Target: gamma-butyrobetaine hydroxylase-like N-terminal domain-containing protein, from Pseudomonadota.

Target sequence: MSALPRAVTVHGASRLLRIEWDDDTESSLPHALLRARCRCAFCTKAARAGAPPQDCSEVALTEAHVMAGTGLNLVFSDGHRRGIYPWAYLRELGAPREAGEVVS

Starting nanobody binder: DVQLVESGGGLVQAGGSLRLSCAASGFTSDDYVMYWGRQAPGKGREWVSGIDSGIGLPAYASSVKGRFTISRDNAKNTLYLQMNNLKPEDTALYYCAKDDDYYYGDDDYWGQGTQVTVSS

A model of the two together, with the target as the first chain:
């Protein structure tokens, strides 16, 4: 059903996480979006308490740890490192496009 | 006693290649993440590339993708970084690291590093 990841690239300058999928598509996910959509227990609890993450526009993704059967653990410049993003969730957050499609 | 020992650094001309090795010992964990980082003088540490212990799916910083290849040999508990088409901006102390645990791992384990110097 869901395509599997083939490669992961962290783009620091453009603030994008790129995932190439084995169906020849790719996702490009803004770092700020990823930070804002963290579903770890702490972020979920904070959101339920009316204290969602602050302005994430200046947050950068600094590390991407592959958990092959699960997804990615993402580490951000604000020190947040507990979020696990299943592969299906990553595809949901960033609609895949044909690999090699260029947008200037 | 987790130990990570890097080797393979040196002086190389721009366009050249080096292969870094990281011998790991002191743990027998089945599931772990190992990665390469680097630190240039006067700059913060930069994550370069990582790989999981399972299917070996690689992740790269865009600055090195297409030039660097991460791999591992689980039987030898060794992590590798093949660096091709080296540029002066790749000059840094290269270290390998092991992610402790994605729960409350406070600190990654990391080695002393191996110096890579790329002359123009």
């Amino acid at each position: 059903m869901s395509a599997l990841p083939r490669a992961v690239t962290v783009h620091g300058a453009s603030r994008l996480l790129r995932i190439e999928w084995d169906d020849d598509t790719e996702s490009s996910l803004p770092h700020a979006l990823l930070r804002a959509r963290c579903r770890c227990a702490f972020c979920t609890k904070a959101a339920r308490a009316g204290a969602p993450p602050q302005d994430c526009s200046e947050v950068a993704l600094t590390e991407a740890h592959v958990m092959a059967g699960t997804g990615l653990n993402l580490v951000f410049s604000d020190g947040h490192r507990r979020g696990i993003y299943p592969w299906a969730y990553l595809r949901e957050l960033g609609a895949p496009r044909e690999a090699g499609e260029v947008v200037s | 006693d987790v130990q990570l020992v890097e080797s393979g650094g040196g002086l190389v001309q721009a366009g050249g290649s080096l292969r870094l090795s990281c011998a790991a010992s002191g743990f027998t964990s089945d599931d772990y993440v190992m990665y390469w980082g680097r630190q240039a003088p006067g700059k913060g540490r930069e994550w370069v590339s990582g790989i999981d212990s399972g299917i070996g799916l690689p992740a790269y910083a865009s600055s090195v993708k297409g030039r660097f290849t991460i791999s591992r040999d689980n039987a030898k508990n060794t992590l590798y970084l093949q660096m091709n088409n080296l540029k002066p901006e790749d000059t840094a102390l290269y270290y390998c690291a092991k992610d402790d645990d994605y729960y409350y791992g406070d600190d990654d384990y990391w080695g002393q590093g191996t110096q890579v110097t790329v002359s123009s």

All structures and outcomes here are computed, not measured, with each effect inferred by comparing predicted interfaces.

## Design 1

Q: In the starting binder, Ile55 has no steady contact, Pro58 grazes target residues Arg6 to Val8, and Tyr102 rests on target Met67 and Ile84. How should p.Ile55Tyr/p.Pro58Asn/p.Tyr102Phe affect binding?

A: It is likely greatly impaired, so the start remains the running best. No reliable bound arrangement emerges, leaving the cause unclear.

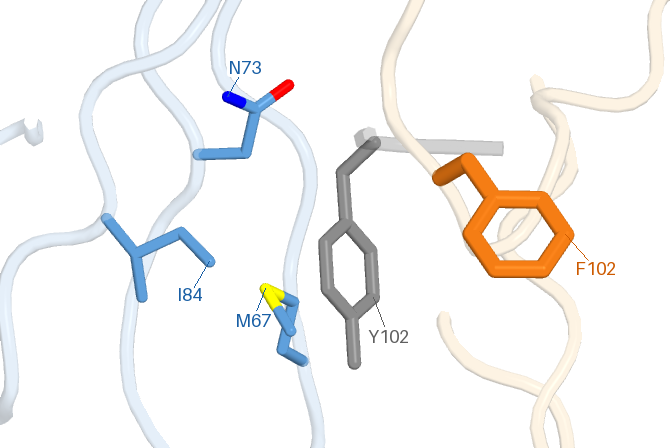
The p.Tyr102Phe site, with the old side chain in gray, the new in orange, and target Met67, Asn73 and Ile84 in blue. Dashes in these pictures mark polar contacts in a single prediction; only those that persist from model to model count as bonds in the text.

## Design 2

Q: Binder Val33, in CDR1, lies against target His65, while Asp99, in CDR3, brushes target His65 and Asn73. Does p.Val33Thr/p.Asp99Ser bind more or less avidly?

A: More avidly, by prediction, and it becomes the running best. Thr33 keeps the His65 contact and hydrogen-bonds to the backbone of target Val66; Ser99 has no steady partner. Adding a hydroxyl within valine's shape plausibly helps, though either mutation could be responsible.

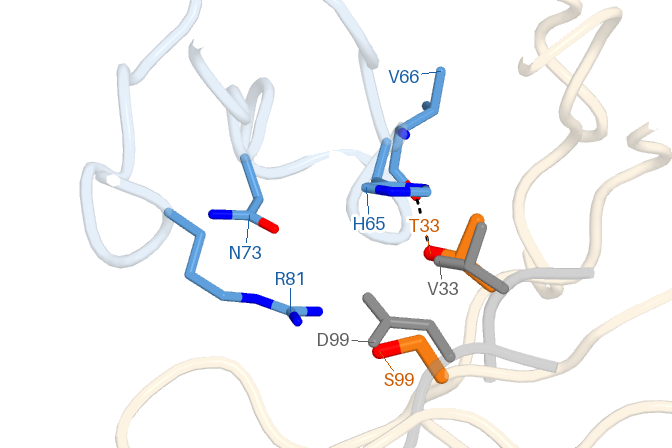
The p.Val33Thr/p.Asp99Ser sites with target His65, Val66, Asn73 and Arg81.

## Design 3

Q: Binder Thr33 engages target His65 and Val66, and Tyr102 meets target Met67. Is p.Thr33Val/p.Tyr102Arg likely to gain or lose affinity?

A: Likely neither, and the running best stays. Val33 loses the Val66 bond. Arg102 keeps Met67 and hydrogen-bonds to target His65 and Asn73, but approaches the target's positive Arg81; binder Tyr103 also reaches Met67. Gains and losses may cancel.

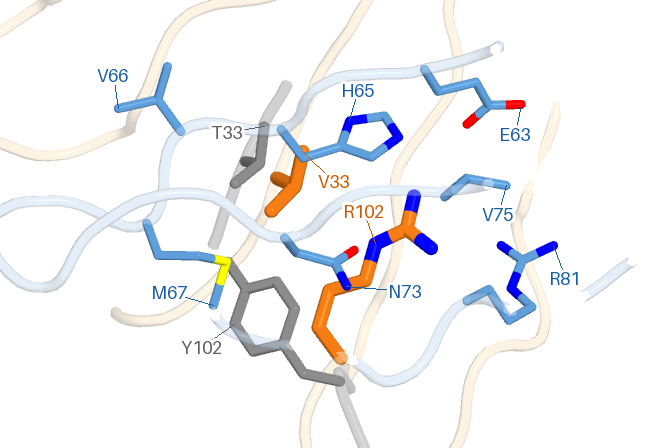
The p.Thr33Val/p.Tyr102Arg sites with target His65, Val66, Met67, Asn73 and Arg81.

## Design 4

Q: In the binder's CDR2, Asp52 sits against target Val66 and Ala68, and Ala59 against target Val8. Which binds more tightly, p.Asp52Tyr/p.Ala59Asp or the running best?

A: The running best, by a wide predicted margin. The variant cannot be placed reliably. A ring may crowd position 52, or a charge may sit poorly against nonpolar Val8.

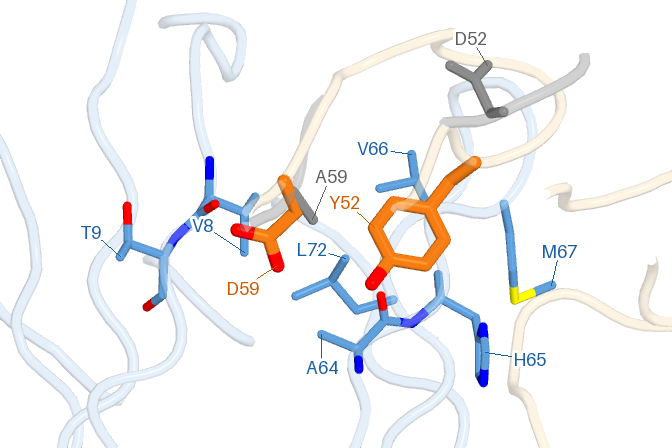
The p.Asp52Tyr/p.Ala59Asp variant laid onto the earlier pose, with target Val8, Val66 and Met67.

## Design 5

Q: Binder Thr33 contacts target His65 and Val66, Tyr102 touches target Met67, and Tyr103 has no steady partner. What is expected of p.Thr33Val/p.Tyr102Asp/p.Tyr103Asp?

A: Binding is likely comparable, so nothing carries forward. The Val66 bond and position 102's contact disappear. However, Asp103 forms a salt bridge with target Arg82, and binder Tyr104 reaches target Met67, Asn73 and Arg81, so CDR3 may compensate through neighboring residues.

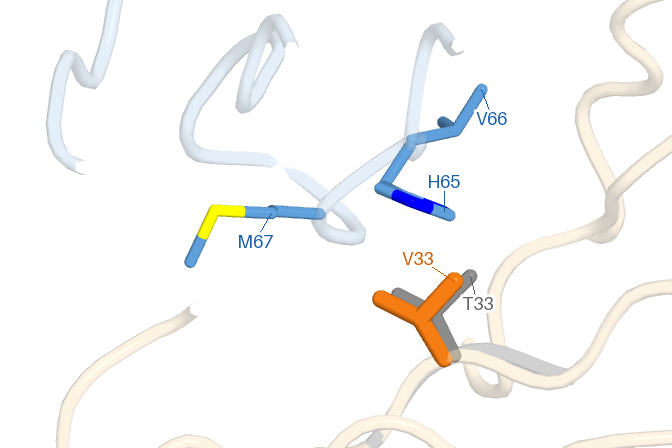
The p.Thr33Val site with target His65, Val66 and Met67.

## Design 6

Q: Binder Pro58 bonds backbone to backbone with target Val8, Tyr102 lies on target Met67, and Tyr103 lacks a steady contact. Does p.Pro58Leu/p.Tyr102Arg/p.Tyr103Ile bind more or less avidly?

A: Less avidly, in the prediction, and it is dropped. Leu58 keeps the bond, Ile103 gains a backbone hydrogen bond with target Arg82, and Arg102 finds no steady partner. Lost Met67 packing or the replacement of rigid proline may contribute.

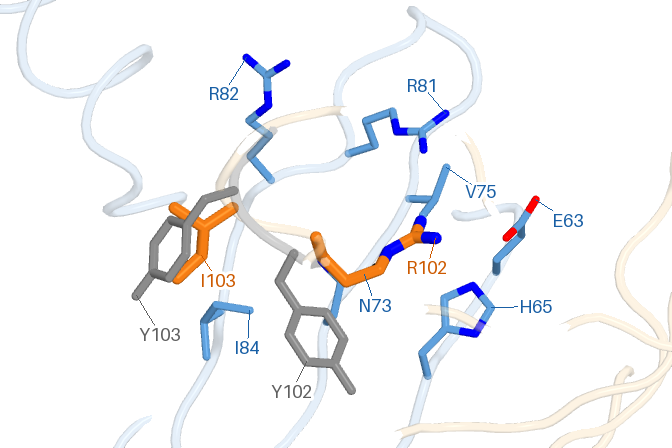
The p.Tyr102Arg/p.Tyr103Ile sites with target His65, Asn73, Arg81 and Arg82.

## Design 7

Q: With binder Pro58 bonded to target Val8 and Tyr103 unengaged, is p.Pro58Ile/p.Tyr103Glu likely to gain or lose affinity?

A: Likely to lose it, so the running best stands. Ile58 retains the bond and Glu103 makes a backbone hydrogen bond with target Arg82, but binder Thr33 no longer presses on target His65. That loss may matter, and a branched, oily residue at 58 again accompanies a decline.

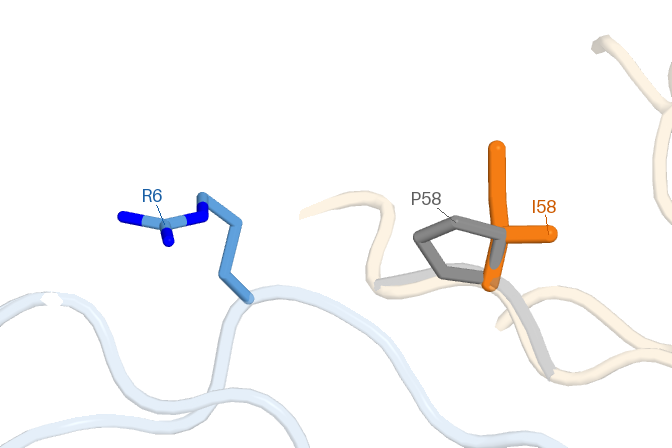
The p.Pro58Ile site with target Arg6.

## Design 8

Q: Binder Thr33 touches target His65 and bonds to Val66, whereas binder Ile55 has no lasting contact. Which binds more tightly, p.Thr33Ala/p.Ile55Pro or the running best?

A: The running best is predicted to be far tighter. No trustworthy complex emerges for the variant. Alanine lacks threonine's hydroxyl and proline could distort CDR2, but these effects cannot be separated.

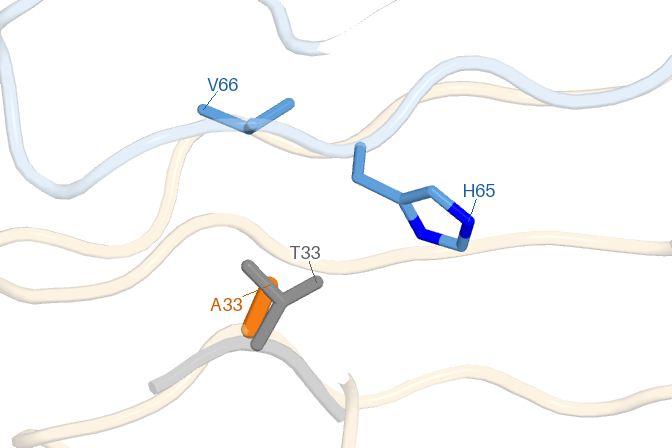
The p.Thr33Ala site, with the variant laid onto the earlier pose beside target His65 and Val66.

## Design 9

Q: Binder Asp52 contacts target Val66 and Ala68; Leu57 nestles among target Pro5, Arg6, Val66 and Trp87; Ala59 meets target Val8. What is expected of p.Asp52Phe/p.Leu57Phe/p.Ala59Met?

A: Binding is likely severely impaired, and the variant is discarded. Its placement is too uncertain to assign contacts. All three side chains grow, suggesting, as in design 4, that this surface has little spare room.

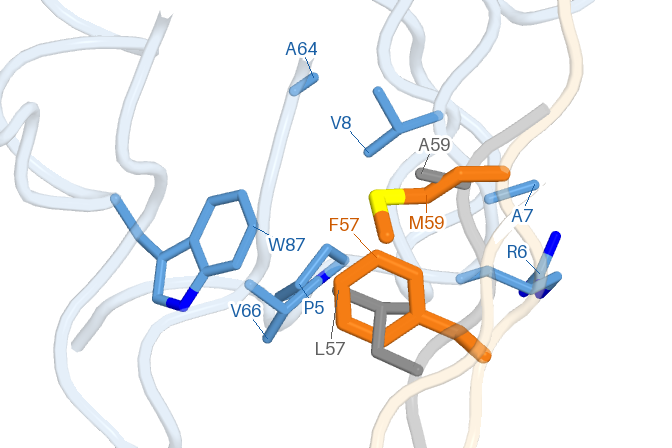
The p.Leu57Phe/p.Ala59Met sites with target Pro5, Arg6, Val8, Val66 and Trp87.

## Design 10

Q: Binder Thr33 engages target His65 and Val66, while Tyr104 skims target Arg82. Does p.Thr33Leu/p.Tyr104Glu bind more or less avidly?

A: Less avidly, as modelled, so neither mutation is kept. Leu33 only grazes His65 and Val66, and Glu104 still skims Arg82. Leucine cannot supply the side-chain hydrogen bond and probably fits less neatly.

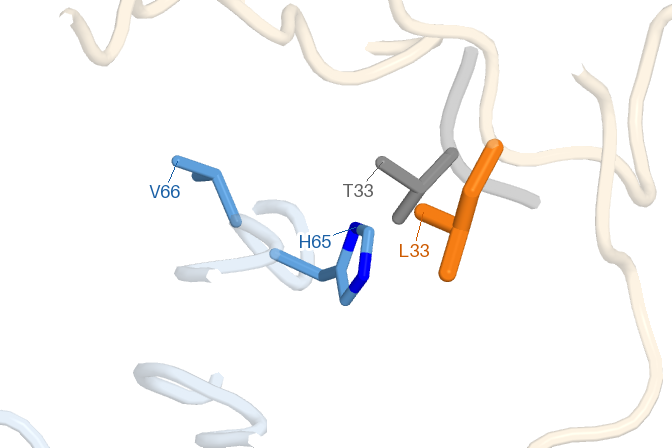
The p.Thr33Leu site with target His65 and Val66.

## Design 11

Q: Binder Pro58 pairs with the backbone of target Val8, and Tyr103 has no stable contact. Is p.Pro58Lys/p.Tyr103Asp likely to gain or lose affinity?

A: Predicted affinity holds, and the running best is unchanged. Lys58 preserves the bond, while Asp103 stays unengaged. Proline thus seems dispensable, and polar lysine may suit this position better than leucine or isoleucine.

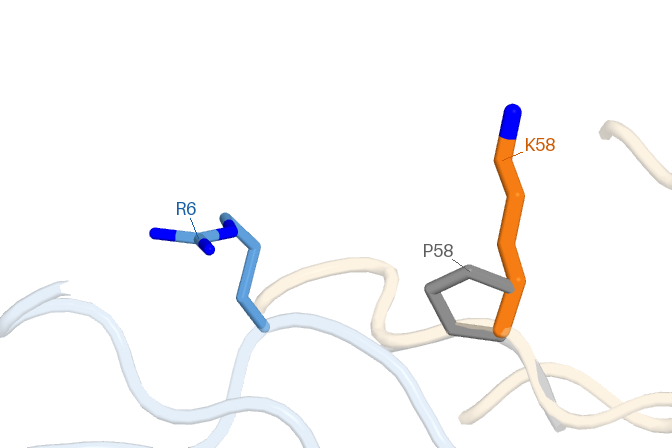
The p.Pro58Lys site with target Arg6.

## Design 12

Q: Binder Thr33 contacts target His65 and Val66; binder Asp101 and Asp107 touch nothing steadily. Which binds more tightly, p.Thr33Glu/p.Asp101Gly/p.Asp107Asn or the running best?

A: The running best, by a large computed margin. Glu33 touches and hydrogen-bonds to His65, but the Val66 bond is gone and the binder shifts. Glutamate may be too long here, though the CDR3 mutations could also alter that loop.

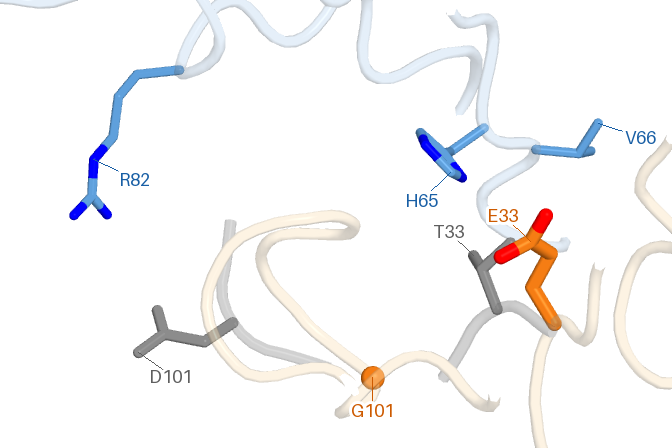
The p.Thr33Glu/p.Asp101Gly sites with target His65, Val66 and Arg82.

## Design 13

Q: Binder Asp31 brushes target Ala68, Ile55 has no steady partner, and Tyr102 rests on target Met67. What is expected of p.Asp31Lys/p.Ile55Leu/p.Tyr102Phe?

A: Binding is likely comparable to the running best, which stays. Lys31 and Leu55 make no lasting contacts. Phe102 covers target Met67 and Asn73, perhaps offsetting the loss of binder Pro58's bond to target Val8.

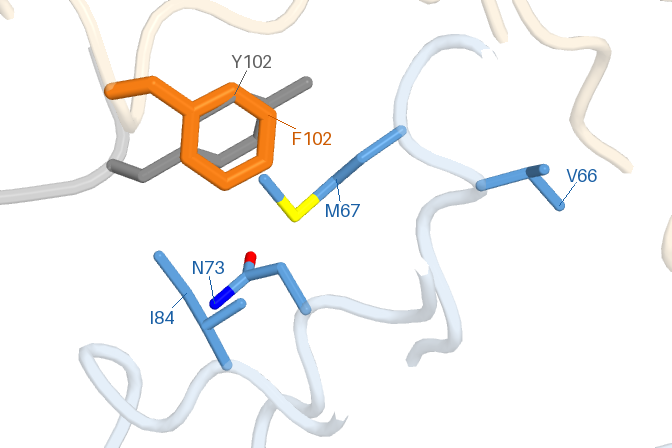
The p.Tyr102Phe site with target Val66, Met67, Asn73 and Ile84.

## Design 14

Q: Binder Tyr102 leans on target Met67, and Tyr103 is unengaged. Does p.Tyr102Trp/p.Tyr103Arg bind more or less avidly?

A: More avidly, the prediction suggests, and both mutations join the running best. Trp102 spans target His65, Met67 and Asn73, while Arg103 makes a backbone hydrogen bond with target Arg82. The broader ring may matter more, since such a bond also appears in designs 6 and 7, but neither mutation is tested alone.

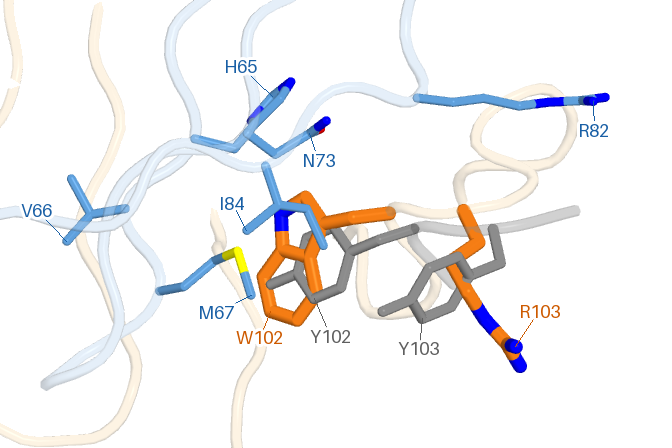
The p.Tyr102Trp/p.Tyr103Arg sites with target His65, Met67, Asn73 and Arg82.

## Design 15

Q: Binder Asp52 touches target Val66 and Ala68; Trp102 covers target His65, Met67 and Asn73; Asp108 lies near the target's similarly charged Glu63. Is p.Asp52Ser/p.Trp102Gly/p.Asp108Glu likely to gain or lose affinity?

A: Likely to gain it, and this becomes the running best. Ser52 keeps the same contacts, and Gly102 makes backbone hydrogen bonds with target Asn73 and Arg82. Glu108, still near Glu63, forms a salt bridge with target Arg81, as does binder Asp100. Binder Asp101 and Tyr104 settle on target Met67 and Arg82, respectively. Flexible glycine may let CDR3 fit closer, and glutamate reaches farther than aspartate, but their shares are unknown.

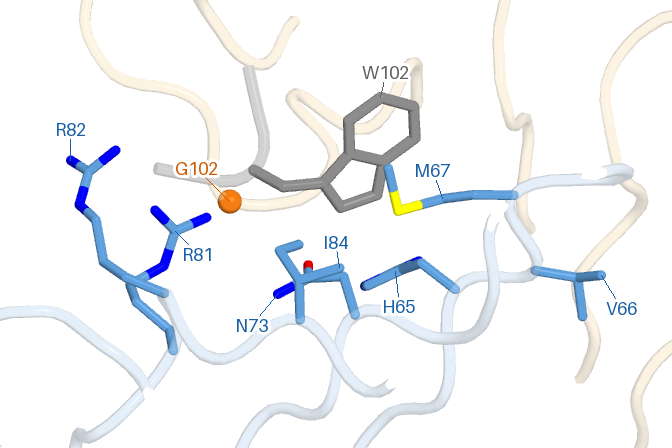
The p.Trp102Gly site with target Met67, Asn73, Arg81 and Arg82.

## Design 16

Q: Binder Leu57 lies against target Pro5, Arg6 and Val66, and Ser99 now touches target His65. Which binds more tightly, p.Leu57Ser/p.Ser99Arg or the running best?

A: The running best is predicted to. Ser57 trades its packing for a hydrogen bond to Pro5's backbone, Arg99 keeps His65 and bonds to target Asn73, and binder Pro58 regains its bond with target Val8. However, binder Thr33, Asp100 and Asp101 lose their respective contacts with target His65, Arg81 and Met67. The new hydrogen bonds apparently cannot repay the lost packing and salt bridge.

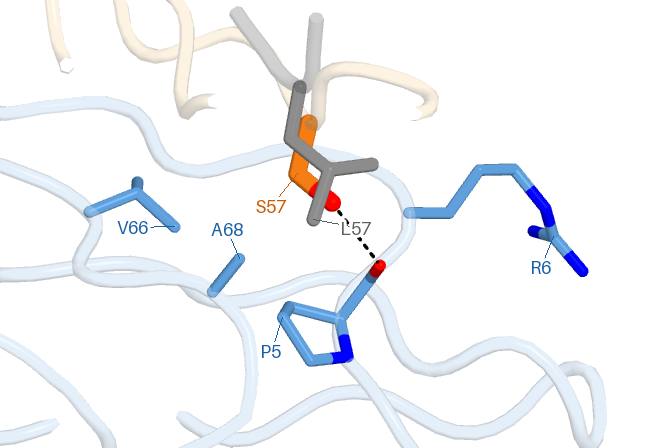
The p.Leu57Ser site with target Pro5, Arg6, Val66 and Ala68.

## The overall best

Design 15 is the overall best, with a confidently modelled interface and far better predicted binding than the start. It carries p.Val33Thr/p.Asp52Ser/p.Asp99Ser/p.Tyr102Gly/p.Tyr103Arg/p.Asp108Glu.

Final sequence: DVQLVESGGGLVQAGGSLRLSCAASGFTSDDYTMYWGRQAPGKGREWVSGISSGIGLPAYASSVKGRFTISRDNAKNTLYLQMNNLKPEDTALYYCAKSDDGRYGDDEYWGQGTQVTVSS

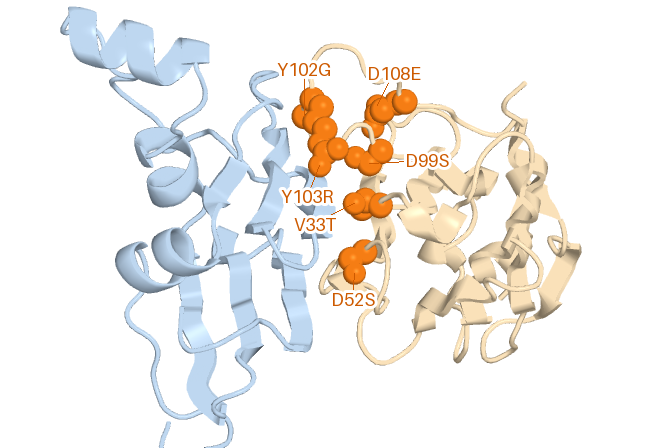
The whole final complex, with the target in pale blue, the binder in pale orange and the changed side chains as orange spheres.

## What this target wants

The predictions favor keeping the binder's anchors, none of which is mutated here. Tyr60 and Ser62 pair with the backbone of the target's Val8 to Val10 strand, Lys65 forms a salt bridge with target Glu20, Trp47 covers target Val10, Glu63 and Ala64, and Tyr35 meets target His65.

Around these, they favor compact binder residues: threonine at 33 to touch target His65 and bond to Val66, serine or aspartate at 52, alanine at 59 and serine at 99, with leucine at 57 for nonpolar packing. In CDR3, tryptophan can serve at 102, but the best combination has glycine there, backbone bonds to target Asn73 and Arg82, and acidic residues at 100 and 108 facing target Arg81.

They disfavor aromatic bulk at binder position 52, phenylalanine or serine at 57, leucine or isoleucine at 58, aspartate or methionine at 59, arginine at 99, and alanine, leucine or glutamate at 33. Each warning comes from combined mutations, so the blame on any single residue remains an inference.